The target is a Cupin 2 conserved barrel domain-containing protein from leotiomyceta: MSQDEAERKVREWGFNSVFTWTDRPNAHYPPHTHAGLTTHLILQGSLTLTYPDDEEPTKLVCGPGFRLDVDAHRRHEVWIGESGCTYVIGE

The starting binder is a nanobody of 124 residues: QVQLQESGGGLVQAGGSLKLSCTASGLISSLKAMGWFRQIARKKREFVASIDLDYDDINYLDSVKGRFIISRDDAKNTLYLQMNSLKPEDTAVYYCAAQDHPGPPQMVDWYDYWGQGTQVTVSS

Co-folded model of the target and the binder:
Amino acid sequence: MSQDEAERKVREWGFNSVFTWTDRPNAHYPPHTHAGLTTHLILQGSLTLTYPDDEEPTKLVCGPGFRLDVDAHRRHEVWIGESGCTYVIGE
Amino acid sequence: QVQLQESGGGLVQAGGSLKLSCTASGLISSLKAMGWFRQIARKKREFVASIDLDYDDINYLDSVKGRFIISRDDAKNTLYLQMNSLKPEDTAVYYCAAQDHPGPPQMVDWYDYWGQGTQVTVSS
């Protein structure tokens, strides 16, 4: 799936602000929140997500083709895989 | 801990140029990235350009590539946005912003520090 095709798909899902981003290998996003629903469509590499406020937090590994939606105000933590991660963000 | 102050906005005719400045003060050694956003009335702030201070990676909004140039002067702790070939659709309040931890530069939520904004008006 090309970047242009993926961005068009995320816009069709109803997100108005859509862009592609690539994180460096092993980047770490400490626990944080967003004001609105965000979507992430993984194109290359992987990321790992946890919700630290869940009763029994687990880690979710997201690879190419996976759609990850994070609800508004839901606190989450992310680790980028060893090969980096390219994904389309919609908000 | 970090204060940002913009200057250089104003009224300009289409096809013209403006250069925005943003001076940073306070605990600026902790900053990881700086950038510019813009806001048209009642719309969300739109990413314009950013520079990563550790890796010197520069990112631009697609519609401004080739027209806008982000740069910095470390001796003056100042970020610049040279805006060329201005169009009426570039009319907005322009904000300087900074991060003290890494994050996608297009996401408003990753910027902890913001200036008060400077108005740019491009007449047709």

The site combines target strand residues, including Phe19, Trp21, Tyr29, Ile89 and Glu91, with the loop residues Arg24 and His32 through Ala35. The nanobody's CDR3 covers the aromatic and aliphatic side chains, while its CDR2 meets target Arg24. Numbering runs sequentially along each chain, not by an antibody scheme, and every swap is in the binder. All complexes here are models, and the binding outcomes are predicted from them rather than measured.

The first candidate swaps Asp56 to Gly in CDR2, and His101 to Gly and Pro102 to Ile in CDR3. Of these, only Pro102 has a lasting contact, grazing target Tyr29. Computed binding goes up, and this becomes the current lead. Ile102 lightly brushes target Ala27, His28 and Tyr29, while neither glycine engages. Longer reach along that strand or a freer backbone may contribute, but the swaps cannot be credited separately.

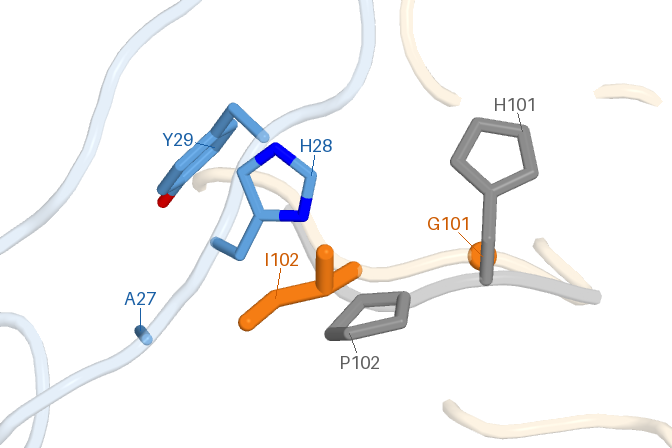
Pro102 to Ile and His101 to Gly beside target Ala27, His28 and Tyr29, with old side chains gray, new ones orange and target residues blue. The close-ups each come from a single predicted structure, whose polar contacts are dashed; the text follows the consensus of the predictions, so the two can differ.

In CDR2, the next candidate swaps Asp54 to Lys and Tyr55 to Asp. Asp54 has no regular partner, and Tyr55 rests against target Arg24. The pair outperforms the current lead in silico and is carried forward. Asp55 only skims Arg24, and Lys54 stays unengaged. Binder Asp57 loses its salt bridge to Arg24, while binder Asp62 gains one to target Arg11. The benefit may come from this rearrangement of charge.

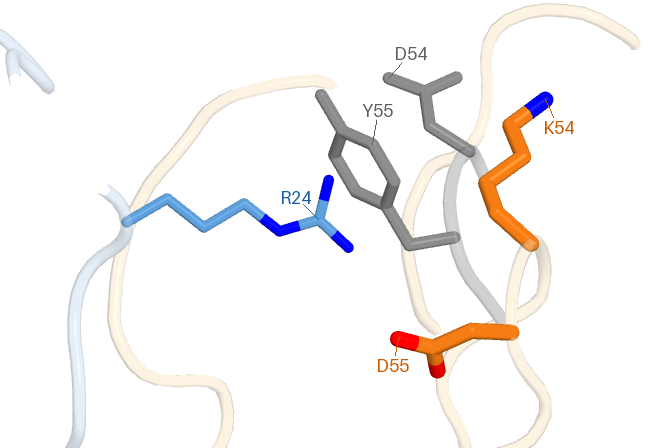
Tyr55 to Asp and Asp54 to Lys, with target Arg24.

Trp110 to Gln changes a CDR3 residue that lies against target Tyr29, His32 and His34. This candidate is predicted to bind worse, so the current lead stands. Gln110 keeps only a faint touch on His34. In this setting, a slim amide probably cannot replace the broad surface that the indole offers those rings.

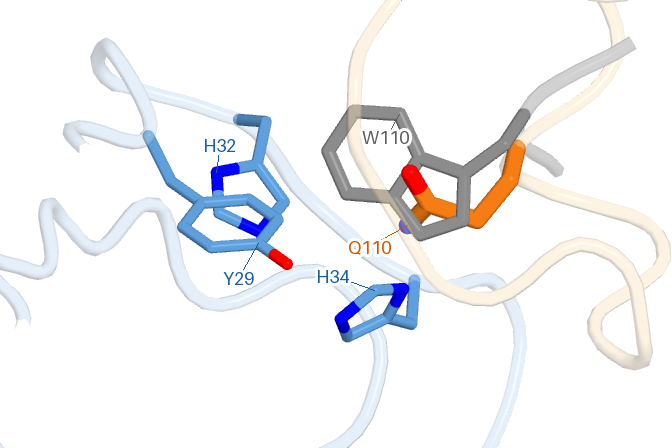
Trp110 to Gln, with target Tyr29, His32 and His34.

Met107 to Arg replaces a CDR3 side chain nestled against target Phe19 and Ile89. Computed binding goes down sharply, and the swap is dropped. Arg107 retains both partners, adds packing and a hydrogen bond with target His34, and forms a salt bridge with target Glu91. These contacts do not explain the loss, though stripping water from a charged group beside hydrophobic residues may cost more than the new bonds repay.

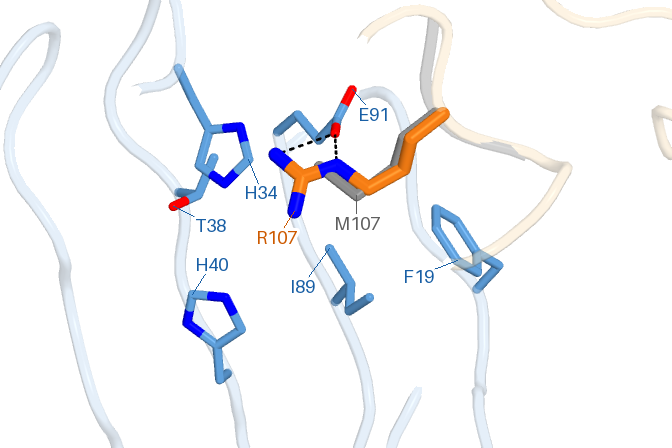
Met107 to Arg, with target Phe19, His34, Ile89 and Glu91.

Another candidate combines Gly103 to Met, Pro104 to His and Met107 to Val. Gly103 brushes target Tyr29, Pro104 sits against target Phe19, Trp21 and Ile89, and Met107 shares Phe19 and Ile89. It underperforms badly in silico and is set aside. The binder has no reliable placement, so new contacts cannot be read. The swaps plausibly disturb both the loop's shape and its hydrophobic face.

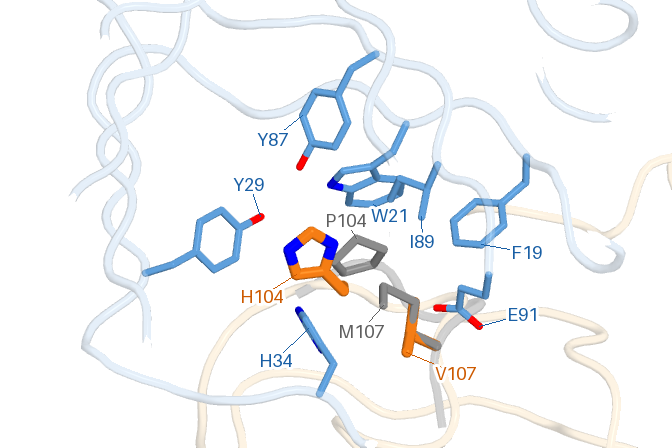
Pro104 to His and Met107 to Val, with target Phe19, Trp21, Tyr29, His34 and Ile89.

Gly103 to Leu and Pro104 to Ile come next, together with Asp109 to Glu. The glycine and proline meet the hydrophobic patch as before, and Asp109 hydrogen-bonds to target His34. The combination is expected to hurt greatly and is not kept. Again the binding arrangement is uncertain. Hydrophobic character alone may not substitute for the backbone geometry of glycine and proline, although the longer acid could also be responsible.

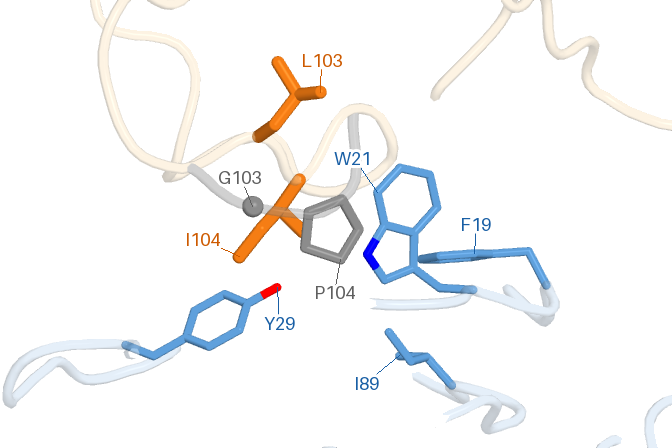
Pro104 to Ile and Gly103 to Leu, overlaid on the earlier design's pose, with target Phe19, Trp21, Tyr29 and Ile89.

The following candidate swaps Pro104 to Phe, Pro105 to Ile and Asp109 to Tyr. Both prolines lean on target Trp21, and the aspartate bonds to target His34. It is predicted to bind far worse, leaving the current lead in place. No trustworthy complex emerges. Consecutive prolines restrict a backbone, so replacing them while adding bulk may undo a shape that fits the site.

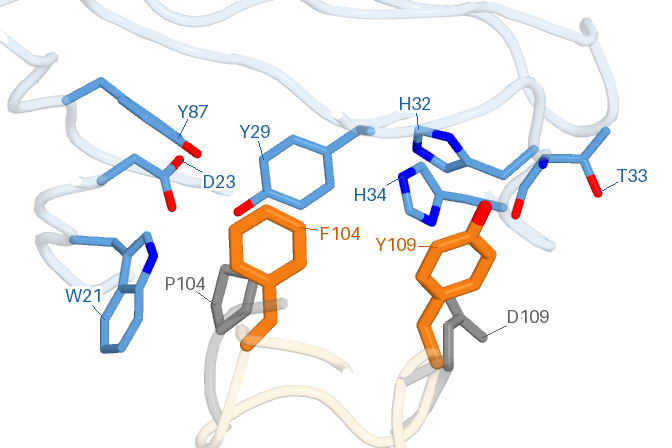
Asp109 to Tyr and Pro104 to Phe, overlaid on the earlier design's pose, with target Trp21, Tyr29, His32 and His34.

Asp100 to Thr alters a CDR3 position with no persistent target contact. Computed binding goes up, and this candidate becomes the current lead. Thr100 does not engage the target either, so contacts offer no explanation. Removing a charge or adding a branched side chain may influence how the loop sits.

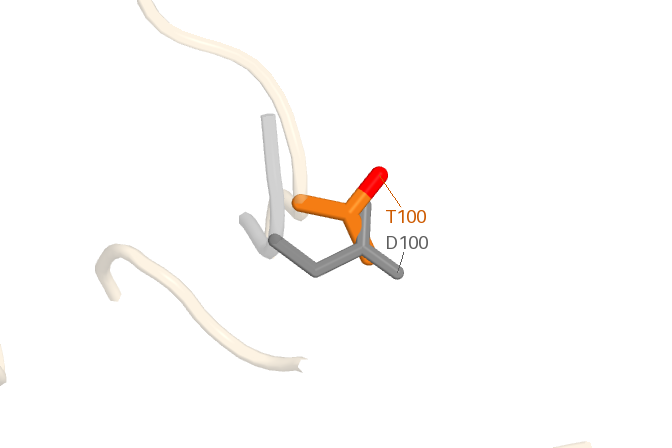
Asp100 to Thr, with no target residue near enough to draw.

Asp55 to Tyr is then paired with Gln99 to Arg, at the base of CDR3. Neither old residue holds a target contact in the current lead. The pair underperforms in silico and is not adopted. Tyr55 lies against target Arg24 again, and the salt bridge from binder Asp57 returns, while Arg99 finds no target partner. The added contacts do not account for the decline.

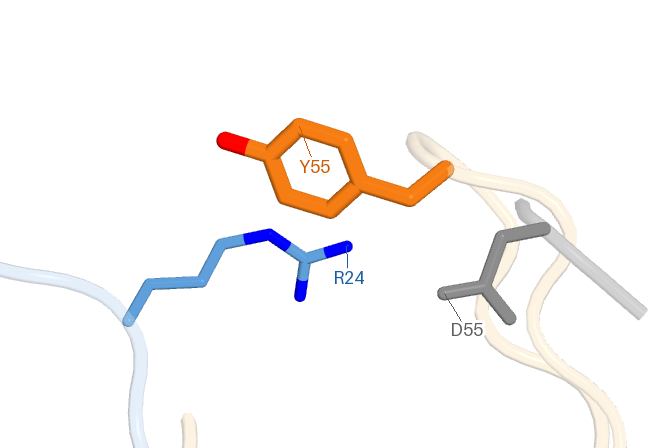
Asp55 to Tyr, with target Arg24.

A related candidate joins Asp55 to Tyr with Trp110 to Gln. Asp55 is unengaged, whereas Trp110 covers target Tyr29, His32 and His34. Computed binding goes down steeply, and the current lead stays. Tyr55 meets target Arg24, but Gln110 hardly reaches His34. The lost aromatic packing is a likely contributor, with nothing here appearing to compensate.

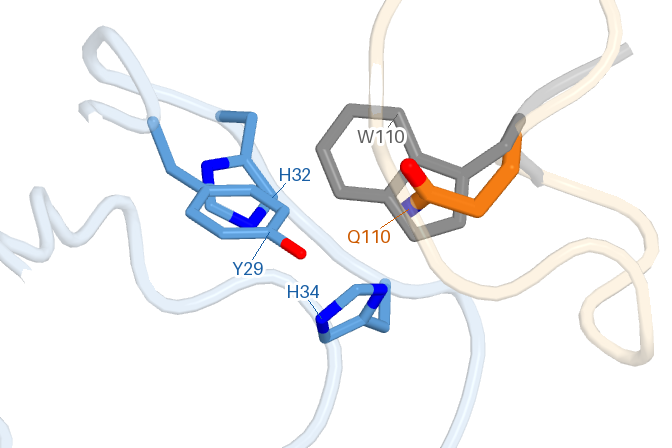
Trp110 to Gln beside target Tyr29, His32 and His34.

Asp55 to Tyr is also tried alone, again replacing an aspartate with no stable target partner. It is predicted to bind worse and is dropped. Tyr55 and binder Asp57 regain their hold on target Arg24, but binder Asp109 loses its packing against target His34. In this background, a gain at CDR2 may come at the expense of the CDR3 fit.

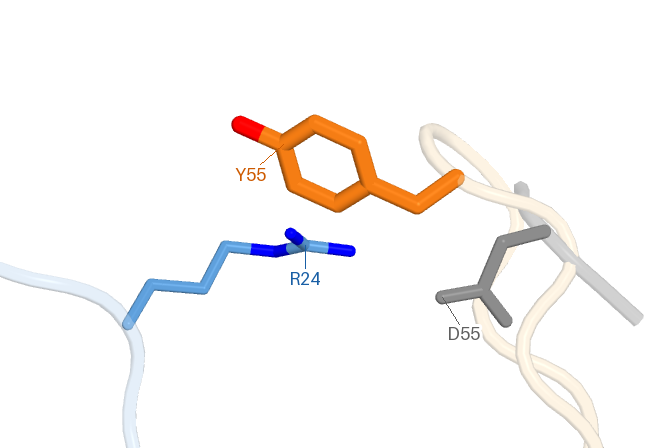
Asp55 to Tyr beside target Arg24.

Asp57 to Asn and Met107 to Tyr change both contacting loops. Asp57 grazes target Trp21, and Met107 now lies against target Phe19, His34, Ile89 and Glu91. The swaps are expected to hurt severely and are discarded. The binder cannot be placed with confidence. A rigid ring may fit poorly where methionine can bend, but the lost CDR2 charge could matter too.

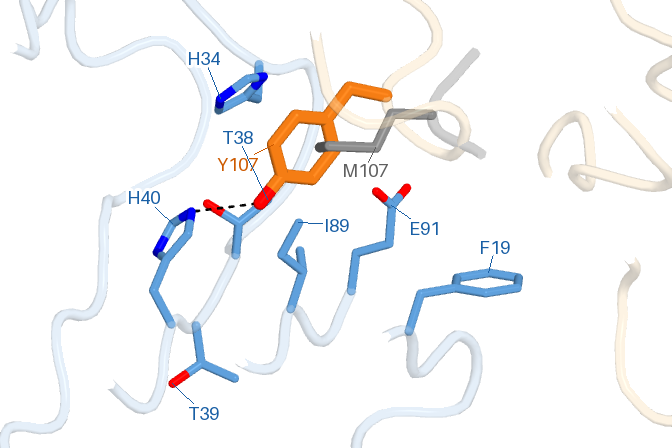
Met107 to Tyr, with target Phe19, His34, Thr38, His40, Ile89 and Glu91.

Lys32 to Tyr, in the binder's CDR1, accompanies Trp110 to Gln in the next candidate. The lysine has no lasting target contact, and the tryptophan spans target Tyr29, His32 and His34. This underperforms the current lead by a wide margin in silico and is not kept. Binder Tyr32 stays unengaged, and Gln110 only skims His34. A new salt bridge from binder Asp55 to target Arg24 apparently cannot offset the missing indole.

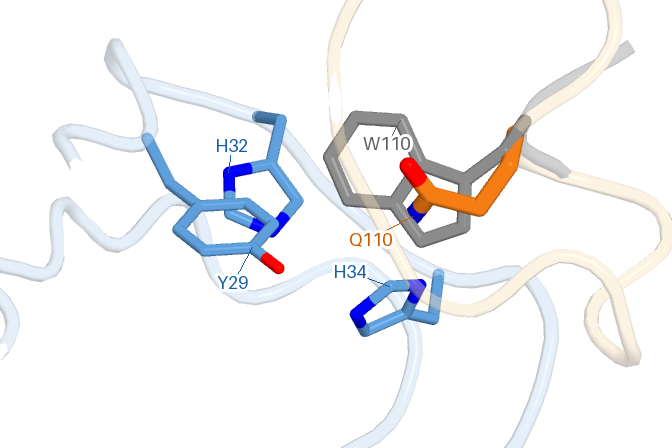
Trp110 to Gln, shown with target Tyr29, His32 and His34.

Another candidate combines Asp55 to Tyr, Gln99 to Arg and Trp110 to Gln. Only Trp110 has steady partners beforehand, the same target Tyr29, His32 and His34. It is predicted to bind better and becomes the current lead. Gln110 now hydrogen-bonds to the backbone of target Thr33, Tyr55 rests on target Arg24, and binder Asp57 recovers its salt bridge there. Binder Asp109 trades its hydrogen bond and packing with His34 for packing against target Ala35, and binder Met107 leaves target Glu91.

The same candidate without Arg99 does far worse in silico, and without Gln110 it also underperforms, so these swaps depend on each other. Arg99 holds no target contact itself. It may reposition CDR3 so that the glutamine can reach the target backbone.

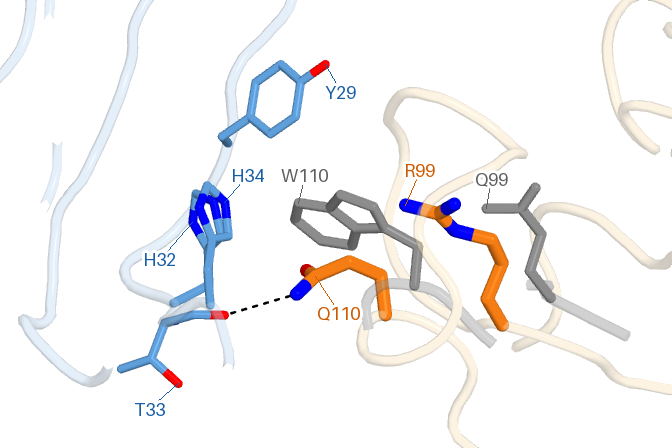
Trp110 to Gln and Gln99 to Arg, with target Tyr29, His32, Thr33 and His34.

Met107 to Tyr is next tried by itself, where the methionine touches target Phe19 and His34. Computed binding goes down a long way, so methionine stays. Tyr107 keeps those partners, adds target Thr38, Ile89 and Glu91, and hydrogen-bonds to target His40. Elsewhere, binder Pro104 gains target Tyr29, binder Gln110 gains His34, and binder Asp109 is no longer near the like charge of Glu91. These seemingly favorable changes leave the result unexplained, though strain or burial of the polar hydroxyl is possible.

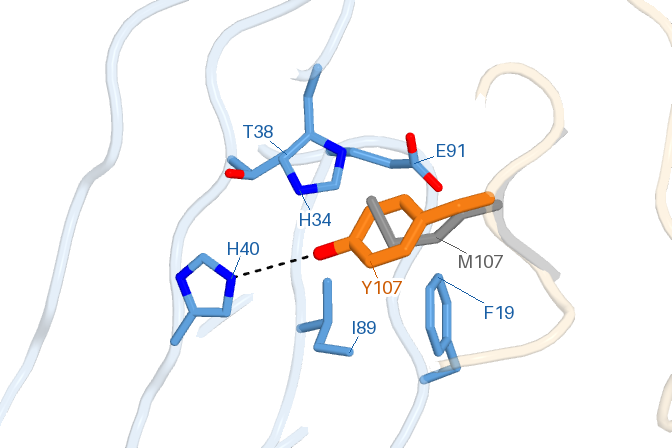
Met107 to Tyr among target Phe19, His34, Thr38, His40, Ile89 and Glu91.

Gln106 to Trp enlarges a CDR3 residue that leans on target Phe19. The swap is expected to hurt and is not retained. Trp106 reaches target Phe19, Trp21 and Ile89, and binder Asp109 is relieved of its closeness to target Glu91, but binder Pro104 and Met107 both lose Phe19. The indole seems to compete with its own neighbors for that surface.

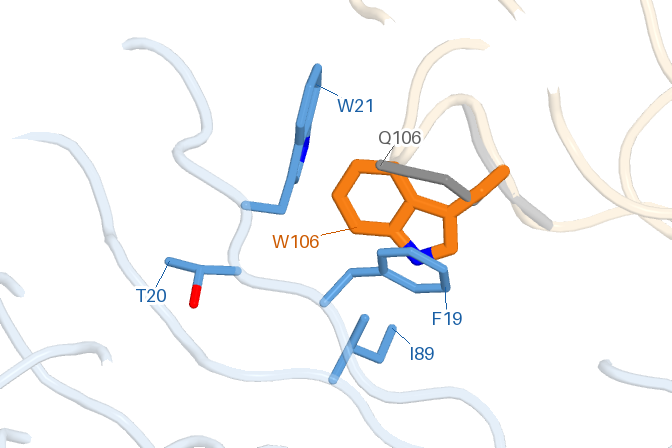
Gln106 to Trp, with target Phe19, Thr20, Trp21 and Ile89.

A further candidate swaps Ile102 to Asp, Pro104 to Leu and Met107 to Leu. Ile102 sits on target Tyr29, Pro104 on target Phe19, Trp21 and Ile89, and Met107 on target Phe19 and His34. It is predicted to bind far worse, and the current lead holds. No dependable placement is found. A new charge beside an aromatic ring, a loosened backbone or the branched leucine at 107 could each contribute.

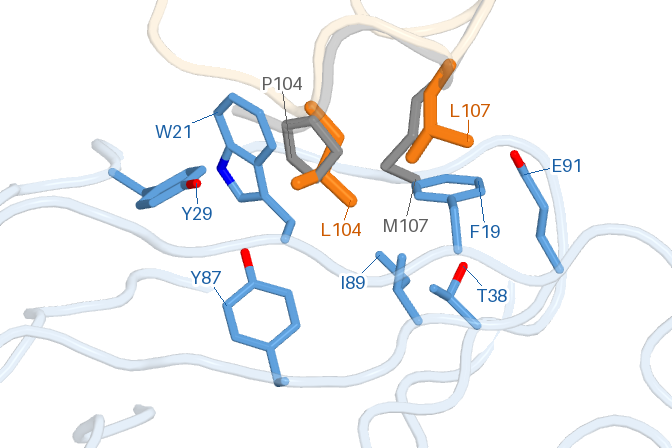
Pro104 to Leu and Met107 to Leu, overlaid on the earlier design's pose, with target Phe19, Trp21, Tyr29 and Ile89.

The best design overall carries Asp54 to Lys, Asp56 to Gly, Gln99 to Arg, Asp100 to Thr, His101 to Gly, Pro102 to Ile and Trp110 to Gln, with Tyr55 restored. It is predicted to bind far better than the start, and its interface is modeled with confidence.

Its sequence is: QVQLQESGGGLVQAGGSLKLSCTASGLISSLKAMGWFRQIARKKREFVASIDLKYGDINYLDSVKGRFIISRDDAKNTLYLQMNSLKPEDTAVYYCAARTGIGPPQMVDQYDYWGQGTQVTVSS

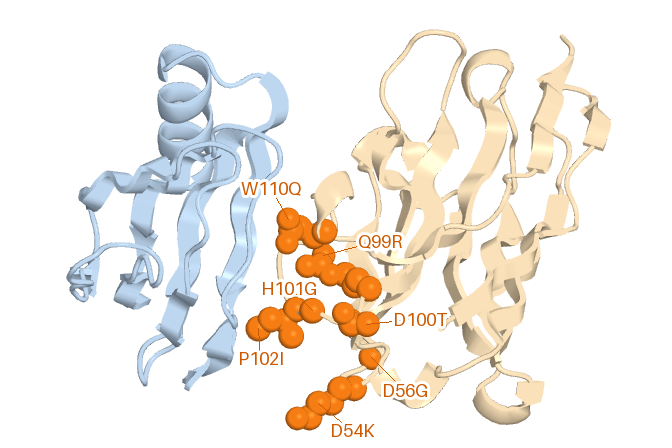
The whole final complex, with the target pale blue, the binder pale orange and side chains that differ from the start as orange spheres.

The predictions favor a binder that lays compact, largely nonpolar CDR3 side chains across the target's strands. Ile102 meets target Tyr29, Pro104 covers target Phe19, Trp21 and Ile89, and Pro105 adds to Trp21. Gln106 and a flexible, uncharged Met107 share Phe19, with the methionine also reaching target His34. Around this core, binder Tyr55 and Asp57 offer target Arg24 a ring and a negative charge, while binder Asp109 and Gln110 hydrogen-bond to the target backbone at Ala35 and Thr33, respectively. Asp109 remains near target Glu91, a possible repulsion. Gln110 is favored only alongside Arg99 and Tyr55, and in the other settings tried, tryptophan fares better.

The predictions argue against arginine or tyrosine at binder position 107 and tryptophan at 106, even though each reaches more of the target. They also suggest keeping Pro104, since every candidate replacing it loses a reliable placement, although always with other swaps present. Computed gains come with the stretch from Gly103 to Met107 left intact and its surroundings adjusted, including positions such as 99 and 100 that hold no target contact.